# A nanobody against a DjlA N-terminal domain

The surface we are looking at belongs to a Myxococcota protein containing a co-chaperone DjlA N-terminal domain. Our nanobody covers one face of a helix, where acidic and hydrophobic side chains sit together, and two neighboring loops. Everything here about binding is estimated from computed structures, and none of it has been tested in the laboratory.

Here is the target: MPHPQAMSMLRILAGLSWSDGVLAESERANLERLIGATALDDDERARASAWLSEAVVFDEKLVADLSENQRLATYQAAVRLAIGDLDLAEAERAFLEELRQALDIDADTAREIADGVSRPTG

And here is the starting nanobody: QVQLQESGGGLVQPGGSLRLSCAASGSISSFRAMGWYRQPPGKQREWVATINYRGETKYADSVKGRFAISRDNAKNTVYLQMNDLKPEDTAVYYCNAGRGLRQSWGQGTQVTVSS

Here is the predicted structure of the unmutated complex.
């Protein structure tokens, strides 16, 4: 069963991980874990796994398939990946701001998402 | 918006070499990564090579050892040296560059490897 919105979200997140033109081992491991946790069919899983070794770039068309809730979820996942990378480069910060704009998320909502990811749950 | 323009494509025999150039209309020093992609006839665009701001390079397995990417910040140009060309390297080659999410693409240059 195809999951085209999940693939769009994963490709956006892969683009974040490759934003510095390389994929560090910690970023590779995080992206691999995310792919493994996503419900995908066999063809989709093979395609997403290729992103662990092939550079990925953002395509504006990826956003067109996403609902408002999926856009918010994508941004939240992107923030989690960026915060979990202790070697956060300036490119990842610029990526997140451009992503916020491309997903049509206002700045206050984006700040609330980032604050929620940074706080301990519970 | 930085504009990118590829050049250096052409017809070459198997085993031959070509050097592609990608000239930017502005400074490339602000780009975190620049790369080459190609679209073979009837196929989807595929990644070829990337170089980042630190000079680190990555290559698709199909071109490792035969292709070399480099950049010249003073000329705002990225190069792809292609050696030992094979018929399967026939494609339109595209240059791209980005500072983060947004990517700039060139219009492409045709490479044809044929007897």
């Amino acid at each position: 069963m195809p999951h085209p919105q999940a693939m769009s979200m994963l490709r956006i997140l892969a683009g974040l991980s490759w934003s510095d033109g390389v994929l560090a081992e910690s970023e590779r491991a995080n992206l691999e874990r995310l792919i493994g946790a996503t419900a995908l069919d066999d063809d989709e899983r093979a395609r997403a796994s290729a992103w662990l070794s092939e550079a990925v770039v953002f395509d504006e068309k990826l956003v067109a398939d996403l609902s408002e809730n999926q856009r918010l979820a994508t941004y939240q996942a992107a923030v989690r990946l960026a915060i979990g990378d202790l070697d956060l480069a300036e490119a990842e910060r610029a990526f997140l701001e451009e992503l916020r704009q491309a997903l049509d998320i206002d700045a206050d909502t984006a700040r609330e998402i980032a604050d929620g990811v940074s706080r301990p749950t519970g | 918006q930085v504009q990118l323009q590829e050049s250096g494509g052409g017809l070459v025999q198997p085993g031959g070499s070509l050097r592609l150039s990608c000239a930017a209309s502005g400074s490339i020093s602000s780009f975190r990564a620049m790369g080459w992609y190609r679209q073979p006839p009837g196929k989807q665009r595929e990644w070829v090579a990337t170089i980042n701001y630190r000079g680190e390079t990555k290559y698709a397995d199909s071109v490792k050892g035969r292709f070399a990417i480099s950049r010249d910040n003073a000329k705002n140009t990225v190069y792809l040296q292609m050696n030992d060309l094979k018929p399967e390297d026939t494609a339109v080659y595209y240059c791209n560059a980005g500072r983060g999410l947004r990517q700039s693409w060139g219009q492409g240059t045709q490479v044809t490897v044929s007897s």

Residues are numbered sequentially along each chain, with no antibody numbering scheme. We compare each mutant with the incumbent, the best design up to that point.

## CDR3 and the target helix

We begin with Gly98Gln, which, according to the structural model, greatly decreases binding. The binder's Gly98 has no steady contact with the target, and the mutant cannot be placed with confidence. Perhaps a side chain here disturbs CDR3 in this background, but the contacts offer no explanation.

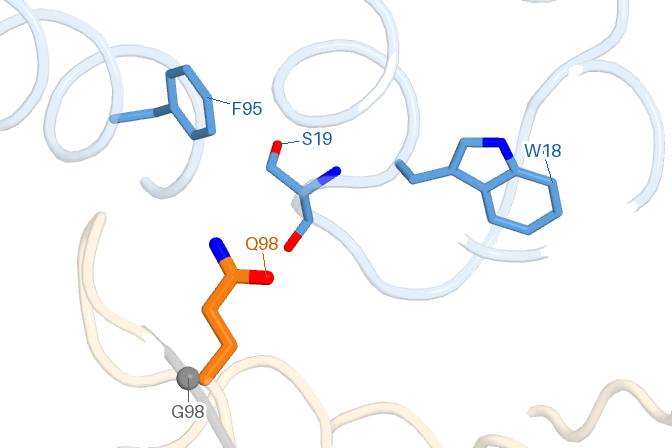
Gly98Gln laid onto the starting pose near the target's Trp18, Ser19 and Phe95, with the old side chain gray, the new one orange and target residues blue. These views use one predicted model apiece and draw its polar contacts as dashes; some don't hold up in repeat predictions, and the text doesn't count them.

Next, Gly100Ala + Leu101Thr is set against the incumbent, and its predicted binding is far inferior. The binder's Leu101 nestles against the target's Phe58, Phe95, Glu98 and Leu99, and its backbone hydrogen-bonds to Glu98, while Gly100 only grazes the helix. The mutant has no reliable pose. Threonine offers less hydrophobic surface and alanine restricts the backbone, so either could contribute.

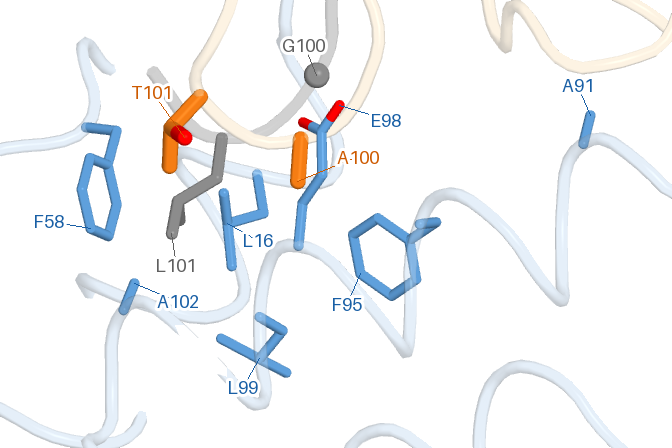
Leu101Thr and Gly100Ala with the target's Phe58, Phe95, Glu98 and Leu99.

The expected affinity of Thr50Asp + Gly100Ala + Leu101Gln trails far behind the incumbent's. Again no dependable pose emerges. The binder's Thr50 rests on the target's Gly21, so aspartate would bring negative charge to an already acidic loop, while glutamine would put a polar amide on the hydrophobic patch. We cannot separate these effects.

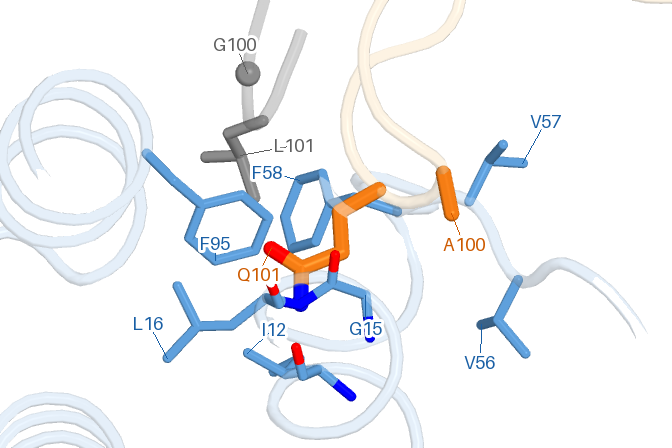
Leu101Gln and Gly100Ala laid onto the starting pose near the target's Leu16, Val57, Phe58 and Phe95.

Gly100Phe alone sharply decreases binding in the model. The glycine's light touch on the target's Phe95 and Glu98 gives way to an uncertain pose. Possibly the ring does not fit, or the loop needs glycine's flexibility.

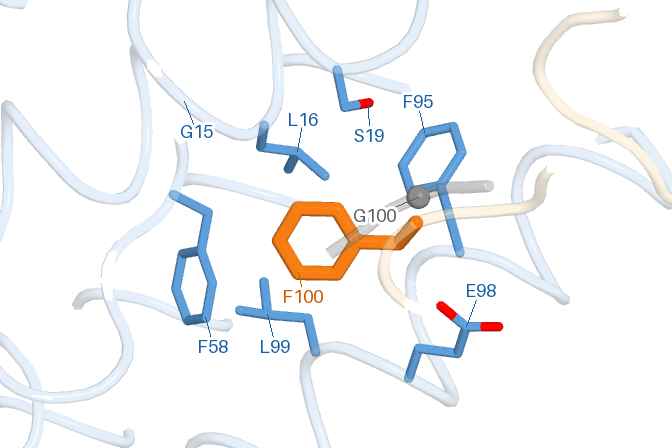
Gly100Phe with the target's Leu16, Phe58, Phe95 and Glu98.

## The CDR2 edge and the CDR3 tip

When Tyr53Arg meets the incumbent, the two are about indistinguishable in predicted binding. The tyrosine only brushes the target's Asp20, and the arginine finds no steady partner, so little seems to be lost or gained. We keep tyrosine.

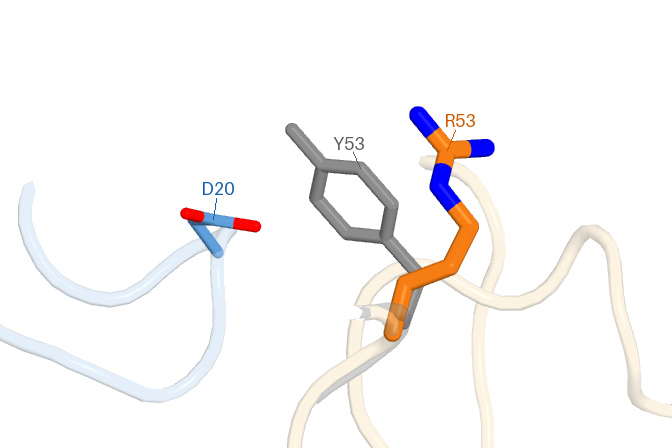
Tyr53Arg beside the target's Asp20.

With Leu101Phe, the computed affinity falls far short of the incumbent's. Leucine's seat among the target's Phe58, Phe95 and Leu99 is lost to an uncertain pose. Phenylalanine is hydrophobic too, so I infer that size and shape matter here.

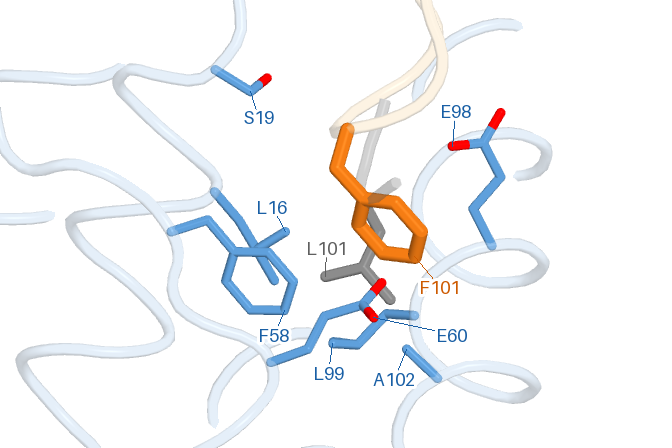
Leu101Phe with the target's Phe58, Glu98, Leu99 and Ala102.

Going smaller, Leu101Ser also greatly reduces modeled binding. No convincing pose remains. A short, polar serine presumably leaves bare the hydrophobic surface that leucine covers.

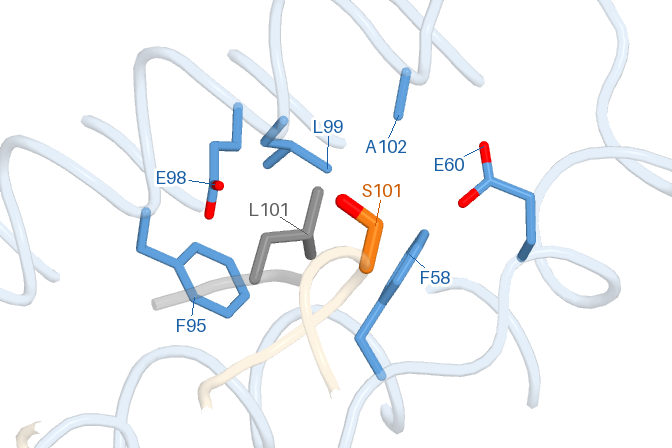
Leu101Ser laid onto the starting pose near the target's Phe58, Phe95, Glu98 and Leu99.

Now we compare Tyr53Lys + Lys58Gln + Leu101Ile with the incumbent, and its predicted binding is superior. Isoleucine keeps leucine's packing partners and backbone hydrogen bond, while the binder's Lys53 has no steady contact. Where the binder's Lys58 leaned only on the target's Val22, glutamine also packs against Trp18 and hydrogen-bonds to the backbone of Leu23.

Nearby, the binder's Trp47 reaches the target's Trp18, and its Thr50 bonds to the backbone of the target's Gly21, although its Glu56 now lies near the target's like-charged Asp20. A closer grip on this loop plausibly explains the gain, but no single replacement can claim it. All three go into the new incumbent.

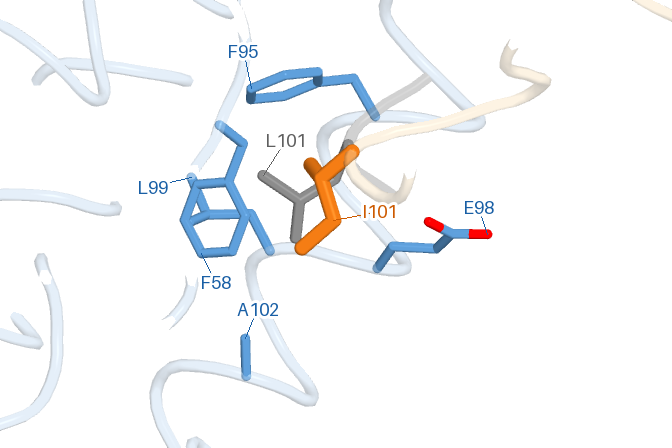
Leu101Ile with the target's Phe58, Phe95, Glu98 and Leu99.

The affinity predicted for Ile101Arg + Arg102Tyr trails that of this incumbent. The binder's new Arg101 touches the target's Phe58 and Ala102 and bonds to the backbone of the target's Gln101, but gives up Phe95, Glu98 and Leu99. Tyrosine loses Arg102's salt bridge to the target's Glu60 and its backbone bond to Glu98, and the binder's Arg32 leaves the target's Ala91. CDR3 appears less well seated.

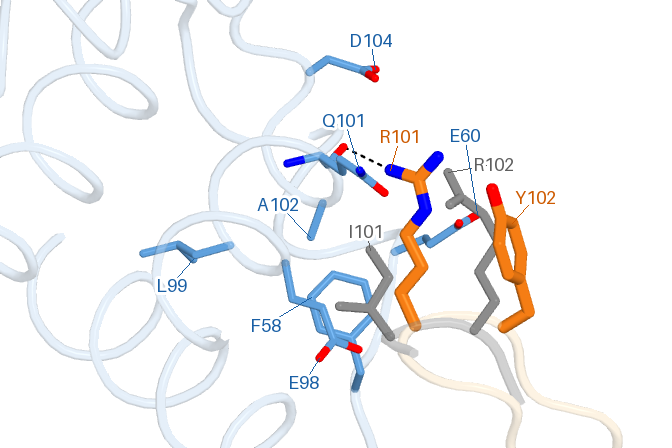
Ile101Arg and Arg102Tyr with the target's Phe58, Glu60, Glu98, Gln101 and Ala102.

According to the model, Lys53Arg leaves binding essentially unaffected. The positive charge is preserved, and neither side chain holds on to the target in this background. Lysine stays.

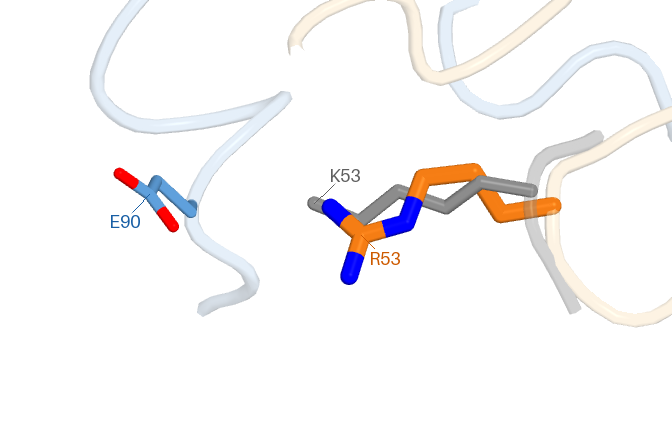
Lys53Arg beside the target's Glu90.

## CDR1 and its neighbors

Set against the incumbent, Ala33Asn + Asn52Tyr + Lys53His is far inferior in predicted binding. The binder's Ala33 skims the target's loop from Ser19 to Gly21, and its Asn52 packs on the target's Asp20 and bonds to that residue's backbone. The mutant cannot be confidently positioned. Larger side chains may crowd this close approach, though we cannot single one out.

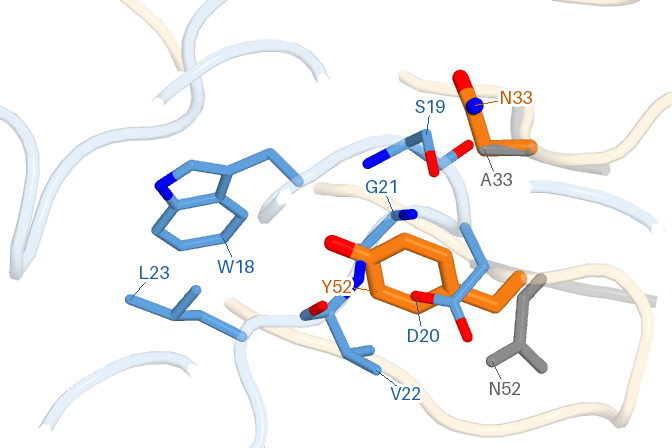
Asn52Tyr and Ala33Asn laid onto the incumbent's pose along the target's loop from Trp18 to Leu23.

The modeled affinity of Arg32Glu + Gly100Arg + Arg102Leu lies far below the incumbent's. The binder's Arg100 does pack on the target's Ala94 and form a salt bridge with Glu98. But leucine forfeits Arg102's bonds to the target's Glu60 and Glu98, and glutamate trades Arg32's packing on the target's Ala91 for glancing contacts, including one with acidic Asp20. A new salt bridge is no guarantee of a better design.

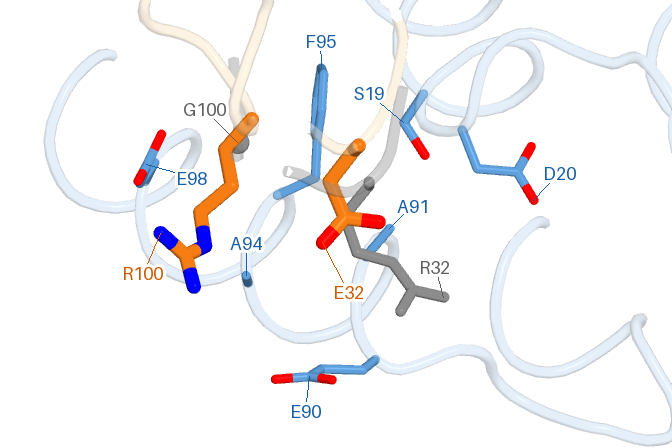
Arg32Glu and Gly100Arg with the target's Asp20, Ala91, Ala94 and Glu98.

Arg32Ile + Gly98Gln increases binding, according to the structural model. Isoleucine extends the packing from the target's Ala91 to Asp20 and Glu90, and the binder's Arg99 gains a salt bridge with Glu90. The glutamine only brushes the target's Ser19 and Val57. Notice that Gly98Gln alone was predicted to do great harm to the starting design, so its effect seems to depend on its surroundings. Both replacements are carried forward.

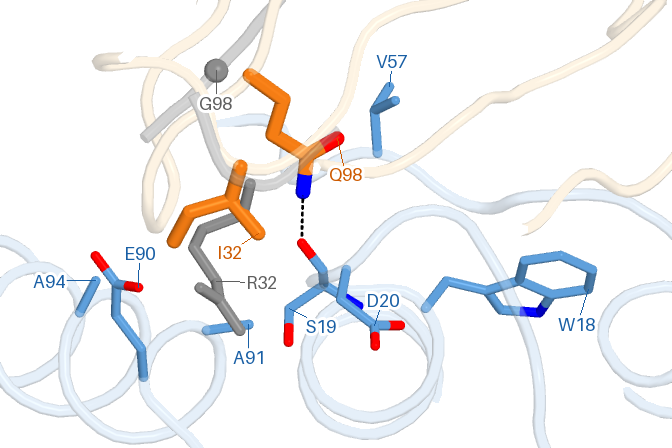
Arg32Ile and Gly98Gln with the target's Ser19, Asp20, Val57, Glu90 and Ala91.

We then set Ile32His against that incumbent, and its computed binding is superior. Histidine keeps only the packing on the target's Ala91, and the binder's Arg99 loses its salt bridge. A partly polar ring may suit these acidic surroundings, but the contacts do not explain the gain. This mutant becomes the incumbent.

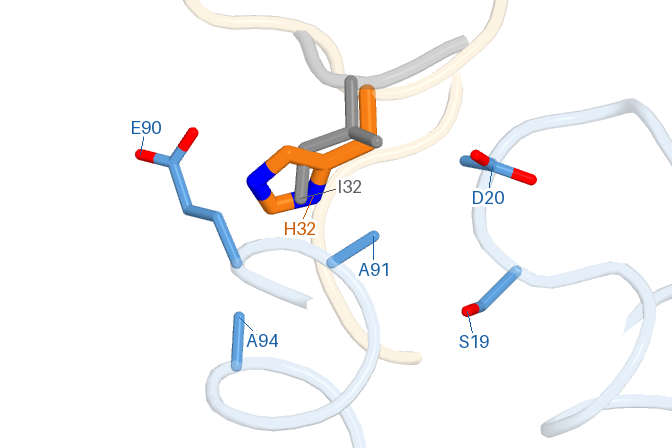
Ile32His with the target's Asp20, Glu90 and Ala91.

## Across the binding loops

The expected affinity of Thr50Ile + Gly100Ala + Arg102Thr trails the incumbent's. On the helix, alanine packs against the target's Ala94 and Glu98, threonine hydrogen-bonds to Glu98, and the binder's His32 bonds to Glu90. But isoleucine lacks the hydroxyl of Thr50, and the bond to the target's Gly21 backbone disappears. The binder's Ala33 and Asn52 also lose packing on the target's Asp20, as Trp47 does on Trp18. Those loop losses may outweigh the gains.

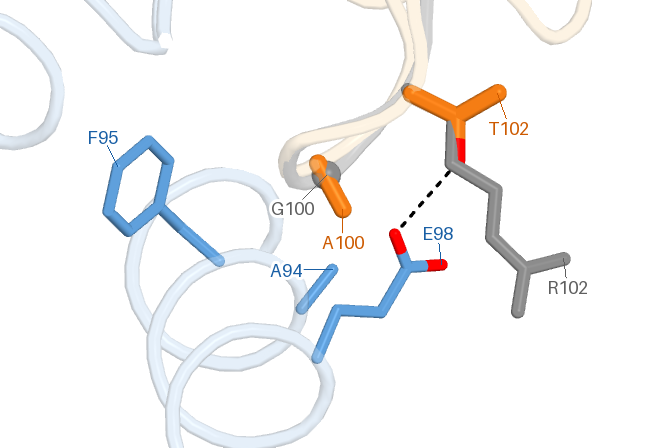
Gly100Ala and Arg102Thr with the target's Ala94, Phe95 and Glu98.

In the model, Glu56Leu + Ile101Thr decreases binding. Leucine removes the like charge near the target's Asp20 but only grazes Val22. The binder's Asn52 gains a bond to Asp20, while its Ala33 loses packing there. Threonine retains isoleucine's partners and adds a hydrogen bond to the target's Glu98. The contacts hardly explain the decline, though threonine's smaller hydrophobic surface is one candidate.

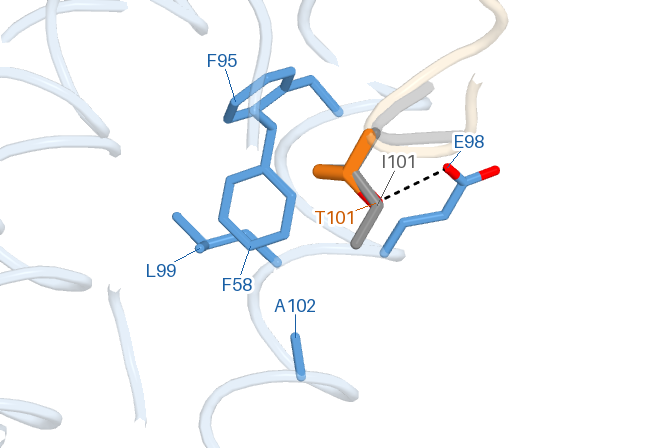
Ile101Thr with the target's Phe58, Phe95, Glu98 and Leu99.

Compared with the incumbent, Arg99Tyr is about indistinguishable in predicted binding. The arginine, by now only brushing the target's Glu98, gives way to a ring resting on Ala94, and the binder's Arg102 packs on Glu98. This extra packing brings no clear benefit, so arginine stays.

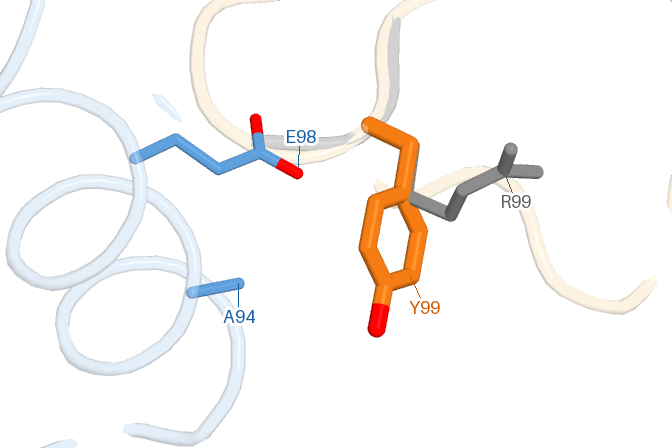
Arg99Tyr with the target's Ala94 and Glu98.

The affinity computed for His32Asn + Lys53Tyr falls below the incumbent's. Asparagine still packs on the target's Ala91. In this incumbent, however, the binder's Lys53 forms a salt bridge with the target's Glu90, and tyrosine merely skims Ala89 and Glu90. Losing that charge pair may matter, as may losing the histidine ring.

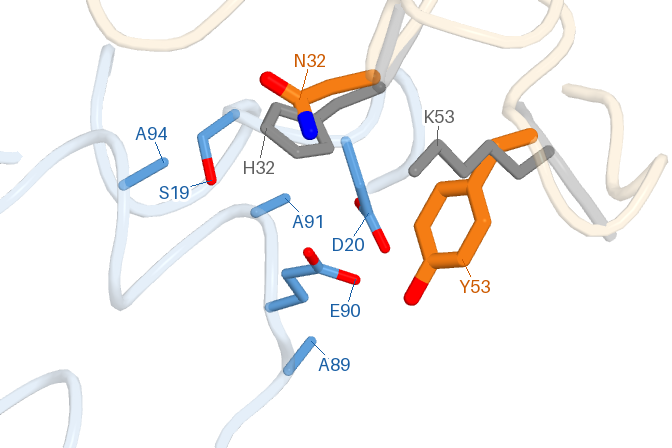
His32Asn and Lys53Tyr with the target's Ala89, Glu90 and Ala91.

## The whole interface

The best design carries Arg32His + Tyr53Lys + Lys58Gln + Gly98Gln + Leu101Ile. It has a confidently modeled interface and is predicted to bind far better than the start.

Its sequence is: QVQLQESGGGLVQPGGSLRLSCAASGSISSFHAMGWYRQPPGKQREWVATINKRGETQYADSVKGRFAISRDNAKNTVYLQMNDLKPEDTAVYYCNAQRGIRQSWGQGTQVTVSS

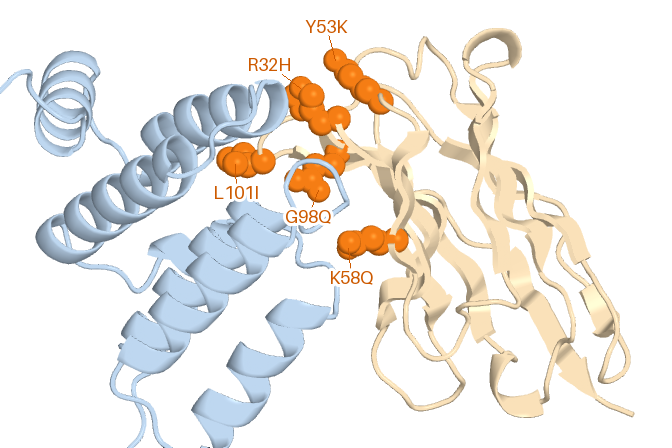
The final complex, with the target pale blue, the binder pale orange and the side chains that differ from the start as orange spheres.

So what does this target want? On the patch formed by its Phe58, Phe95 and Leu99, the predictions favor a medium-sized aliphatic side chain at binder position 101, isoleucine or leucine, with the backbone bonded to the target's Glu98. They favor keeping glycine at binder position 100, although only phenylalanine is tested there alone.

Along the target's loop from Trp18 to Leu23, the favored binder has a small Ala33, Trp47 for packing, and polar Thr50, Asn52 and Gln58 to bond with the backbone. Its Arg54 pairs with the target's Asp20, and its Gln103 holds the other loop at Val57 and Phe58. Beside the target's Ala91, the predictions prefer histidine at binder position 32, with Lys53 available to pair with the target's Glu90.

They argue against aromatic, polar or charged residues at binder position 101, against bulk at 100, and, more tentatively, against crowding the target's Asp20 loop or giving up hydrogen bonds to its backbone in exchange for contacts elsewhere.